# Fitting an antibody to a glutathione transferase

The starting design is an antibody Fv that has no settled position on its modelled target, a glutathione transferase from Strongyloidea. All structures and binding outcomes here are computed predictions, not laboratory measurements.

Target sequence: MQDKLFKEVFLPARDKFFGFMTKFLKESKSGYLVGDSLTFADLYLAETSAEFAKDFPSTYDGFPEVKAHAEKIRSIPALKKWIETRPVTKF

Starting design: VH: EVQLVQSGAEVKKPGSSVKVSCKASGGTFSLDVISWVRQAPGQGLEWMGVILILYDITNYAQKFQGRVTITADESTSTAYMELSSLRSEDTAVYYCARLVHDEEHGAFQTYWGQGTLVTVSS VL: NFMLTQPHSVSESPGKTVTISCTRSSGSSGYHLLQWYQQRPGSAPTTVIYDDSNRPSGVPDRFSGSIDSSSNSASLTISGLKTEDEADYYCQSLKFSRLLMVFGGGTKLTVL

The predicted pose of the binder on its target:
Amino acid sequence: MQDKLFKEVFLPARDKFFGFMTKFLKESKSGYLVGDSLTFADLYLAETSAEFAKDFPSTYDGFPEVKAHAEKIRSIPALKKWIETRPVTKF
Amino acid sequence: EVQLVQSGAEVKKPGSSVKVSCKASGGTFSLDVISWVRQAPGQGLEWMGVILILYDITNYAQKFQGRVTITADESTSTAYMELSSLRSEDTAVYYCARLVHDEEHGAFQTYWGQGTLVTVSS
Amino acid sequence: NFMLTQPHSVSESPGKTVTISCTRSSGSSGYHLLQWYQQRPGSAPTTVIYDDSNRPSGVPDRFSGSIDSSSNSASLTISGLKTEDEADYYCQSLKFSRLLMVFGGGTKLTVL
């Protein structure tokens, strides 16, 4: 059920959304989506795409800038510590 | 200073719709997350849904999926929640809640509107 | 998805300390924020703790928040209880990856 919804509904919407995000990221000098600092926009994109990539390795295919952004955001020291402890801790 | 001002109380008949507004001031509206939460008489807080304004992306609680629509108008810094097919059980105070980035702590603080009473009766 | 469970009510005497628990029913990975809200009768909620342990300006330092990873729980601790602390208290979790918000059922604090 989730695989069918992912392939038939989400992937077409993803292509449009990641295409839009790619344009922003190619223009970004900071590596953030908006301005020079981390915002909700960065956290949402990075966390959502990484979660889907766990189940669907092709998530970033064709969108290397979105992949690089997710790696950058999730590698921020405070967030990286949080991410590494969360797989062991359910909170 | 961050403030949220909601539209006034409404009395509705079963089967109709209500649209509650939430005007935000302070901060940068387009970067915010606006959540809608209701509270029936004597009950706890019940999450209805949320909008990430920059992306115009919404997520709705399963209970309200198909009946609730959350939108935002950046030109007026106003978010809206519309609930359709109203029933007497929908009588509640409806709140908007705005998550705003606290740069000092790298965290997101929630600010609440004053609430809007919606009464559904025949 | 998951639920947040709070005790239905707690009570304690003025000057004492109370702790209100918030327990997650099952695991959820990814970045989460945990918030605590106070709601006095007839009023909108207000934030007393955000992002696990931070206090908004104007919230007394006798309010503190903590996370206990070993028990999948968070706690709001109020020391030096005052009668004005009598209110309903809610925990709330935000998961960024899906914009998922989950509220606890609320705890009525009575100050005797």

HC and LC mark the antibody's heavy and light chains, and residues without either prefix belong to the target. Numbering runs sequentially along each chain. Every variant is made from, and compared with, the best design so far, called the template.

## The light-chain loops and their neighbours

What happens when LC F96V puts a smaller side chain in CDR-L3?

Result: The modelled interface improves greatly, and this variant becomes the template. The antibody now takes a defined position, with LC V96 against F40, L43 and E47. Valine probably fits a space among these helical residues that is too tight for a phenyl ring.

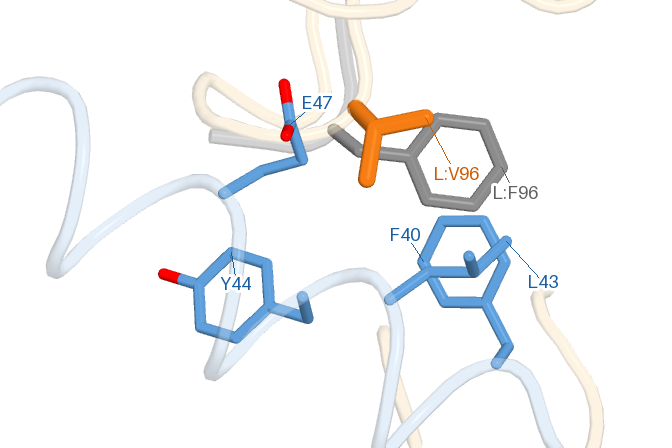
LC F96V beside F40, L43, Y44 and E47, with the old side chain gray, the new one orange and target residues blue. The close-ups each come from a single predicted structure, whose polar contacts are dashed; the text counts only contacts that most of the models share.

How does CDR-L1 respond to LC S26M, LC S28G and LC Y31N?

Result: The variant is predicted to bind more tightly, and all three substitutions are kept. LC Y31 lay against L43, E47, L79 and W82 and hydrogen-bonded to E47 through its backbone. LC N31 bonds to E47 with its side-chain amide, a natural partner for a carboxylate, and touches W82 and R86. LC M26 reaches F91, whereas LC G28, like the serine before it, only grazes the target. The gain cannot be assigned to any one change.

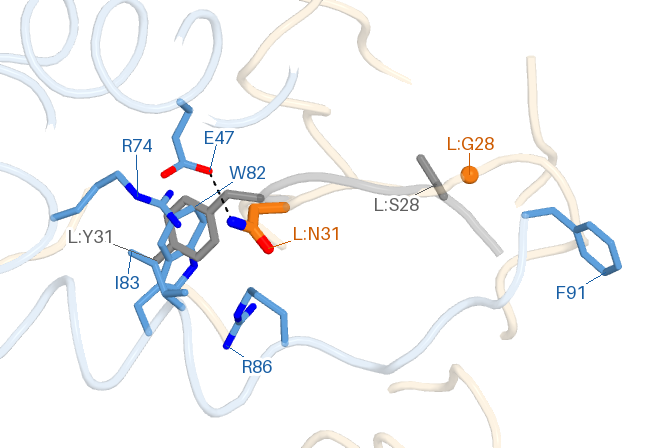
LC Y31N and LC S28G near E47, W82, R86 and F91, with the old binder overlaid on the new pose.

What follows from combining HC H101F, LC L33I and LC V96F?

Result: Predicted binding weakens sharply, so the template stays. The antibody can no longer be placed reliably. In the template, HC H101 bonds to the L38 backbone, while LC L33 and LC V96 both meet F40, L43 and W82. The restored phenylalanine is a likely culprit given the starting design, though the other changes may contribute.

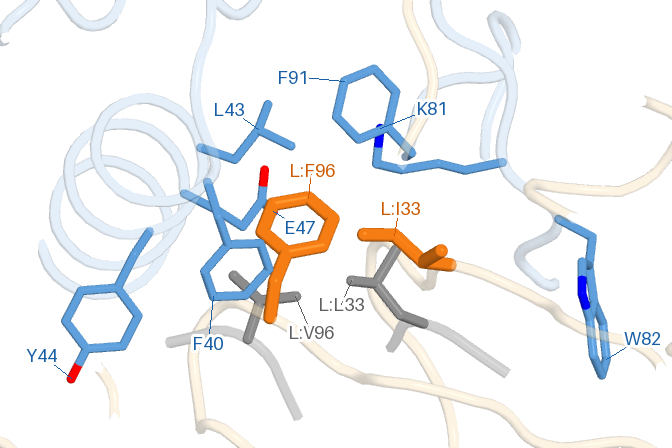
LC V96F and LC L33I with F40, L43, E47 and W82.

What does LC L33I do alone?

Result: It is predicted to diminish binding and is dropped. Isoleucine keeps F40 but loses L43 and W82, and the neighbouring LC H32 loses its backbone hydrogen bond to W82. Since leucine and isoleucine are the same size, the position of the branch seems to matter.

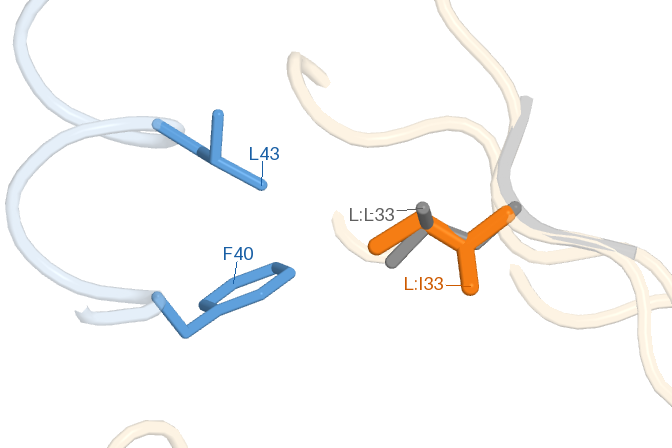
LC L33I beside F40 and L43, with the old binder overlaid on the new pose.

And if HC H101F, in CDR-H3, is paired with LC G27S?

Result: The modelled interface deteriorates, and neither is kept. Phenylalanine still rests on L38 but has no ring nitrogen to bond with its backbone. LC S27 meets T89, where glycine only brushed F91, while LC M26 leaves F91 and LC N31 loses its bond to E47. Either chain could account for the decline.

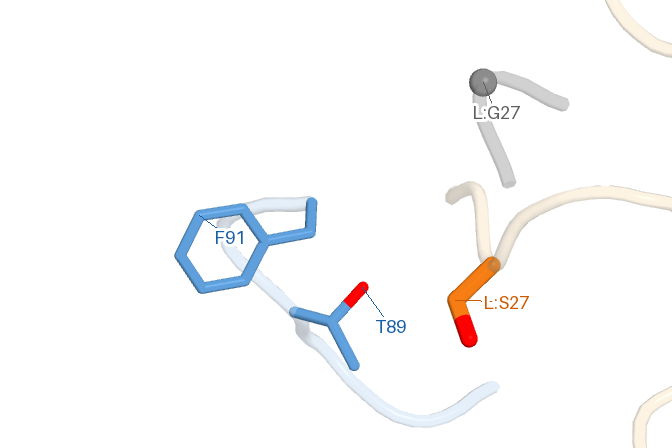
LC G27S near T89 and F91, with the old binder overlaid on the new pose.

How do the longer side chains of LC N31K and LC V96M fare?

Result: The pair is predicted to weaken binding greatly and is set aside. No dependable complex emerges. Both original residues sit against E47 and W82, and although lysine could in principle pair with E47, the added length at either position may crowd this shared patch.

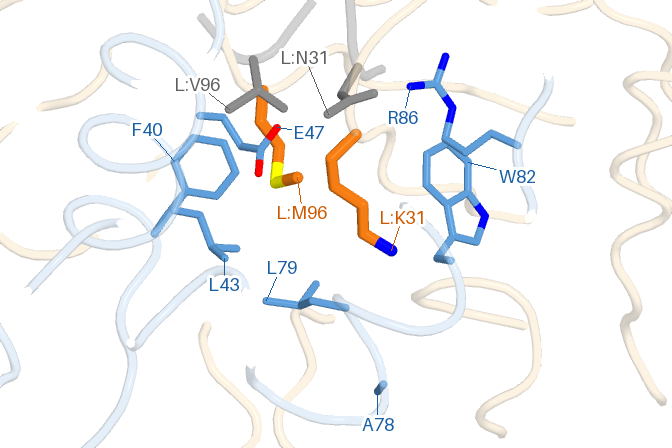
LC N31K and LC V96M among F40, L43, E47, W82 and R86.

## Both chains around F40 and the nearby helices

What is the effect of HC Y55E with LC G30S and LC V96I?

Result: The variant is predicted to bind far more weakly, leaving the template unchanged. HC Y55, in CDR-H2, covered the nonpolar F20, M21, F24 and A41. Glutamate touches F17, M21 and A41, bringing a charge that probably suits this surface poorly. LC I96 loses valine's contact with W82, and LC S30 grazes E51 where glycine grazed T89. Their separate costs are unknown.

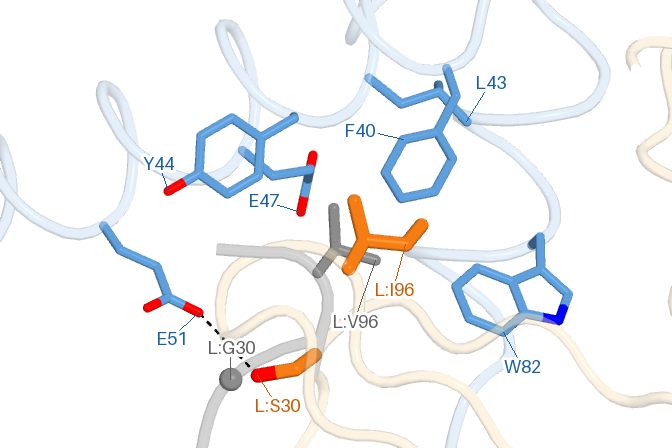
LC V96I and LC G30S with F40, L43, E47, E51 and W82.

What if HC V33W places a large ring in CDR-H1?

Result: The modelled interface deteriorates severely, and valine stays. HC V33 lies against F40, but with tryptophan the antibody finds no clear placement. There is probably too little room for an indole beside F40.

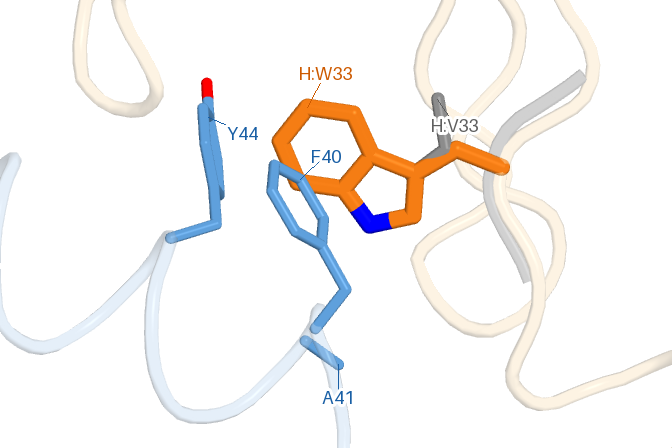
HC V33W near F40, A41 and Y44, with the variant overlaid on the template's pose.

Where do HC I57T, HC H101F and LC N31Y lead together?

Result: They are predicted to diminish binding and are not carried forward. HC I57 and its replacement both make only glancing contact. The other substitutions preserve some packing but remove the hydrogen bonds to the L38 backbone and to E47. HC E103 gains a bond to S37, which apparently does not compensate.

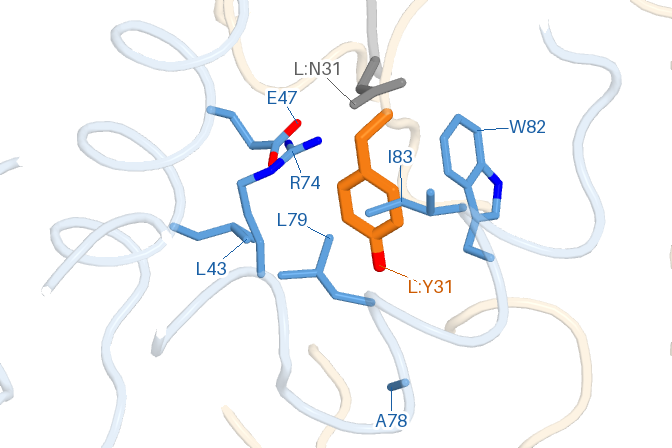
LC N31Y beside L43, E47, L79 and W82.

How does HC Y55H, one ring for another, compare?

Result: Weaker binding is predicted, so the template stands. Histidine holds on to M21 but gives up F20, F24 and A41. Being smaller and more polar than tyrosine, it is probably a poorer cover for this hydrophobic patch.

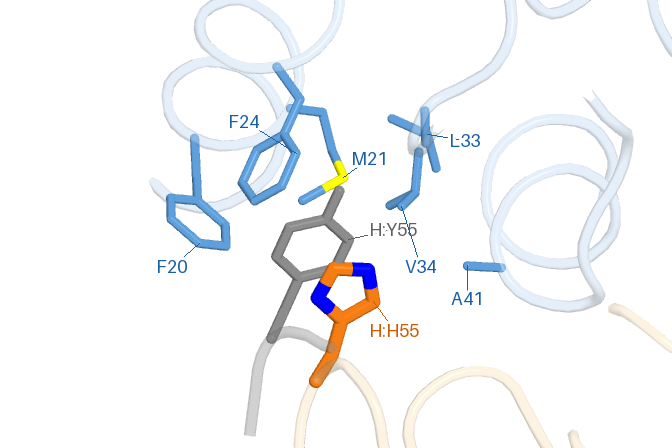
HC Y55H with F20, M21, F24 and A41.

What happens when both CDR3 loops gain aromatics, through HC L99Y and LC L99W?

Result: Predicted binding falls steeply, and both leucines stay. Each touches F40 in the template, with LC L99 also reaching Y44, whereas the variant has no well-defined position. Crowding around F40 is plausible, from either ring or both.

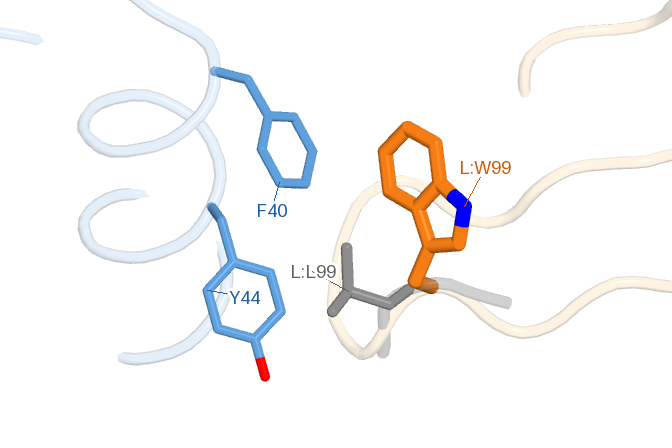
LC L99W beside F40 and Y44.

What about the polar replacements HC F108S and LC V96R?

Result: This variant is predicted to bind much more weakly and is discarded. Its placement on the target becomes uncertain. HC F108, in CDR-H3, spanned L38, T39, F40 and L43, a surface serine is too small to cover. Arginine meanwhile puts a long, charged chain where compact valine sat. Either could disrupt this largely nonpolar centre.

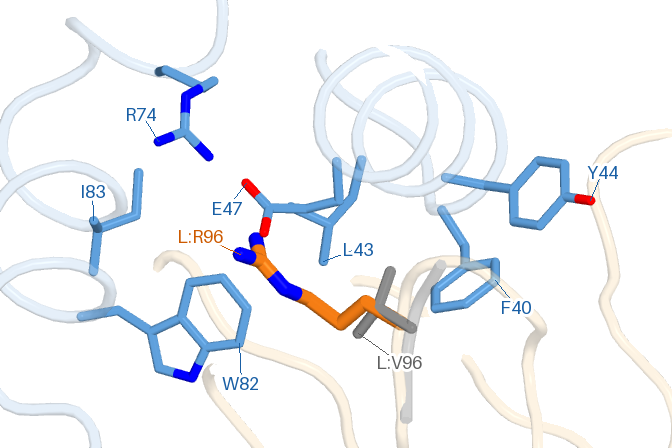
LC V96R near F40, L43, E47 and W82, with the variant overlaid on the template's pose.

## CDR-L1 and the target's C-terminal end

How does the design respond to HC L99N with LC S29G?

Result: The modelled interface deteriorates, and the template is retained. Asparagine fails to maintain leucine's contact with F40. LC S29 bonded to the F91 backbone through both its hydroxyl and its own backbone, while glycine makes a backbone bond to T89 instead. Losses at the centre and the rim may both count.

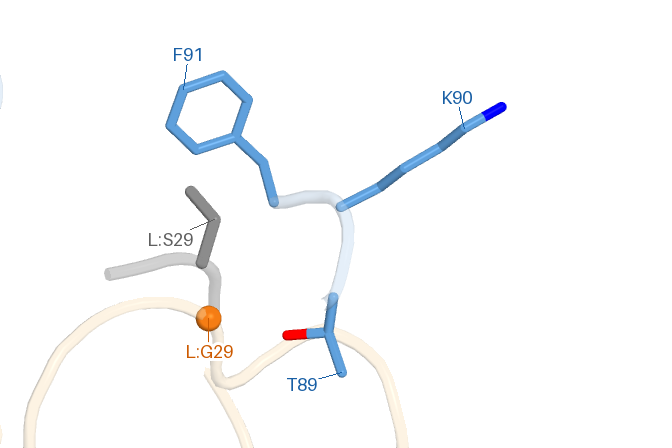
LC S29G beside T89, K90 and F91.

What do the arginines of LC S29R and LC L33R bring?

Result: They are predicted to weaken binding substantially, and neither is adopted. The antibody shifts, and LC R29 has no lasting contact to replace serine's hold on F91. LC R33 forms a salt bridge with E51 but abandons F40, L43 and W82. The charge pair seems a poor exchange for the lost packing and hydrogen bonds.

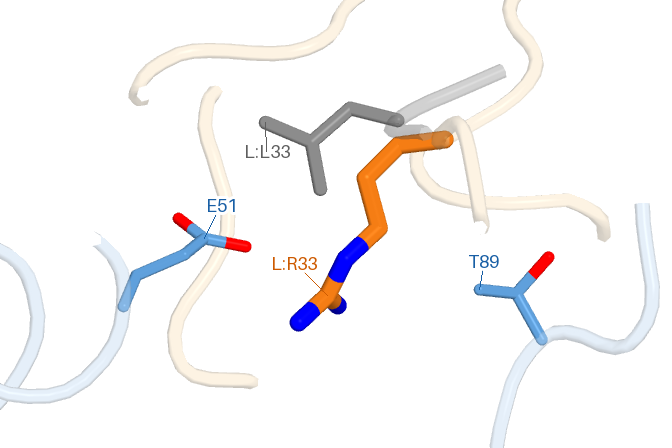
LC L33R with E51 and T89, with the old binder overlaid on the new pose.

## CDR-H2 and the CDR3 loops

What comes of HC Y55L together with LC L94W?

Result: The pair is predicted to boost binding and gives the new template. HC L55 keeps M21 and A41 and trades F20 and F24 for Y44, while LC W94 lies against F40 as leucine did. The antibody repositions: LC R24 meets W82, LC G30 bonds backbone to backbone with W82, and LC N31 adds a backbone bond to E47. In return, LC M26 leaves F91, and LC N31 leaves W82 and R86. The new seating may explain the gain, but neither substitution is tested alone.

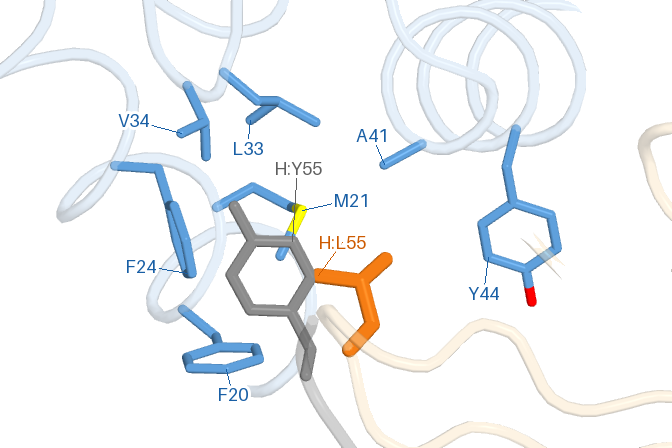
HC Y55L among F20, M21, F24, A41 and Y44.

How does this template take HC L52A, HC L99V and LC D52Y?

Result: The modelled interface deteriorates markedly, so all three are dropped. Alanine falls short of F40, A41 and Y44, which HC L52 covered, although HC V99 still touches F40. In CDR-L2, tyrosine meets K81 and W82 where aspartate met K80. The antibody moves, and LC G30 and LC N31 lose their bonds to W82 and E47. Lost CDR-H2 packing is one possible cause.

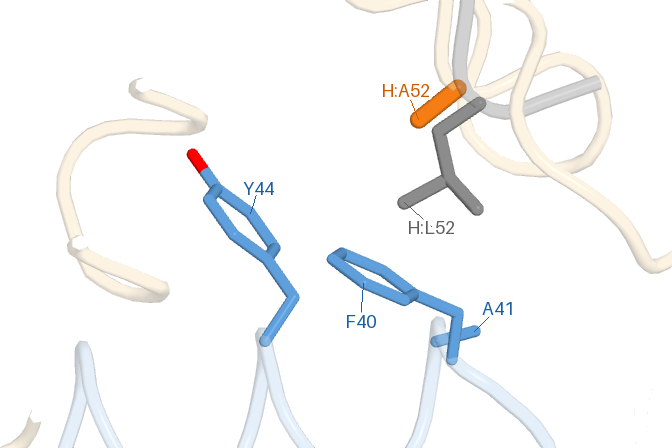
HC L52A beside F40, A41 and Y44.

What changes with HC V33M, HC F108H and LC S93Y?

Result: Far weaker binding is predicted, and the template holds. HC M33 preserves contact with F40, as does HC H108, but the histidine loses L38, T39 and L43. Tyrosine forfeits the hydrogen bond from LC S93 to W82. The antibody also shifts, so the damage may have several sources.

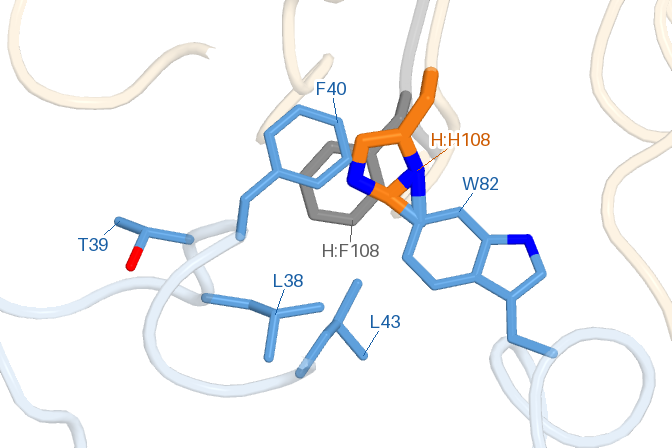
HC F108H with L38, T39, F40, L43 and W82.

What does HC F108L do by itself?

Result: It is predicted to diminish binding greatly, and phenylalanine stays. Leucine keeps F40 but loses L38, T39 and L43, and the CDR-L1 backbone bonds to W82 and E47 disappear. A new salt bridge from LC R98 to E51 does not make up for this. Hydrophobicity alone appears insufficient here without the reach and flat face of the phenyl ring.

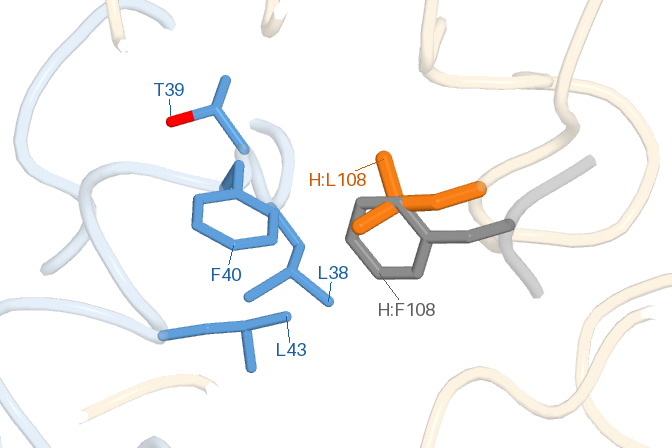
HC F108L beside L38, T39, F40 and L43.

## The whole interface

The best design carries HC Y55L, LC S26M, LC S28G, LC Y31N, LC L94W and LC F96V. It has a well-defined modelled interface and is predicted to bind far more tightly than the start.

Final design: VH: EVQLVQSGAEVKKPGSSVKVSCKASGGTFSLDVISWVRQAPGQGLEWMGVILILLDITNYAQKFQGRVTITADESTSTAYMELSSLRSEDTAVYYCARLVHDEEHGAFQTYWGQGTLVTVSS VL: NFMLTQPHSVSESPGKTVTISCTRSMGGSGNHLLQWYQQRPGSAPTTVIYDDSNRPSGVPDRFSGSIDSSSNSASLTISGLKTEDEADYYCQSWKVSRLLMVFGGGTKLTVL

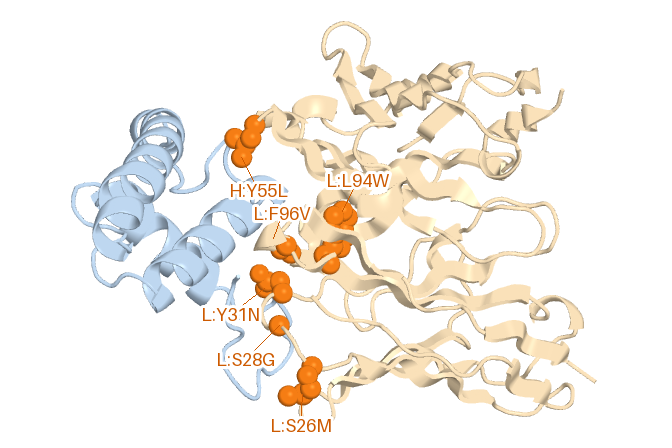
The final complex, with the target pale blue, the binder pale orange and side chains that differ from the start as orange spheres.

The predictions favor a closely fitted hydrophobic collar around F40. Single substitutions give the firmest guidance: phenylalanine at HC 108, leucine at LC 33, and compact valines at LC 96 and HC 33. HC L52, HC L99, LC W94 and LC L99 complete the collar, though their evidence comes from combined changes. Beside it, HC 55 does best with a largely nonpolar side chain facing M21 and A41.

Around this centre, the favored design places hydrogen-bonding partners: HC H101 for the L38 backbone, LC N31 for E47, and LC S93 and the CDR-L1 backbone for W82.

The predictions argue against enlarging the two valines, trimming HC F108, or putting polar and charged groups on the hydrophobic patches. In these models, a new salt bridge to E51 does not repay lost packing around F40 and L43.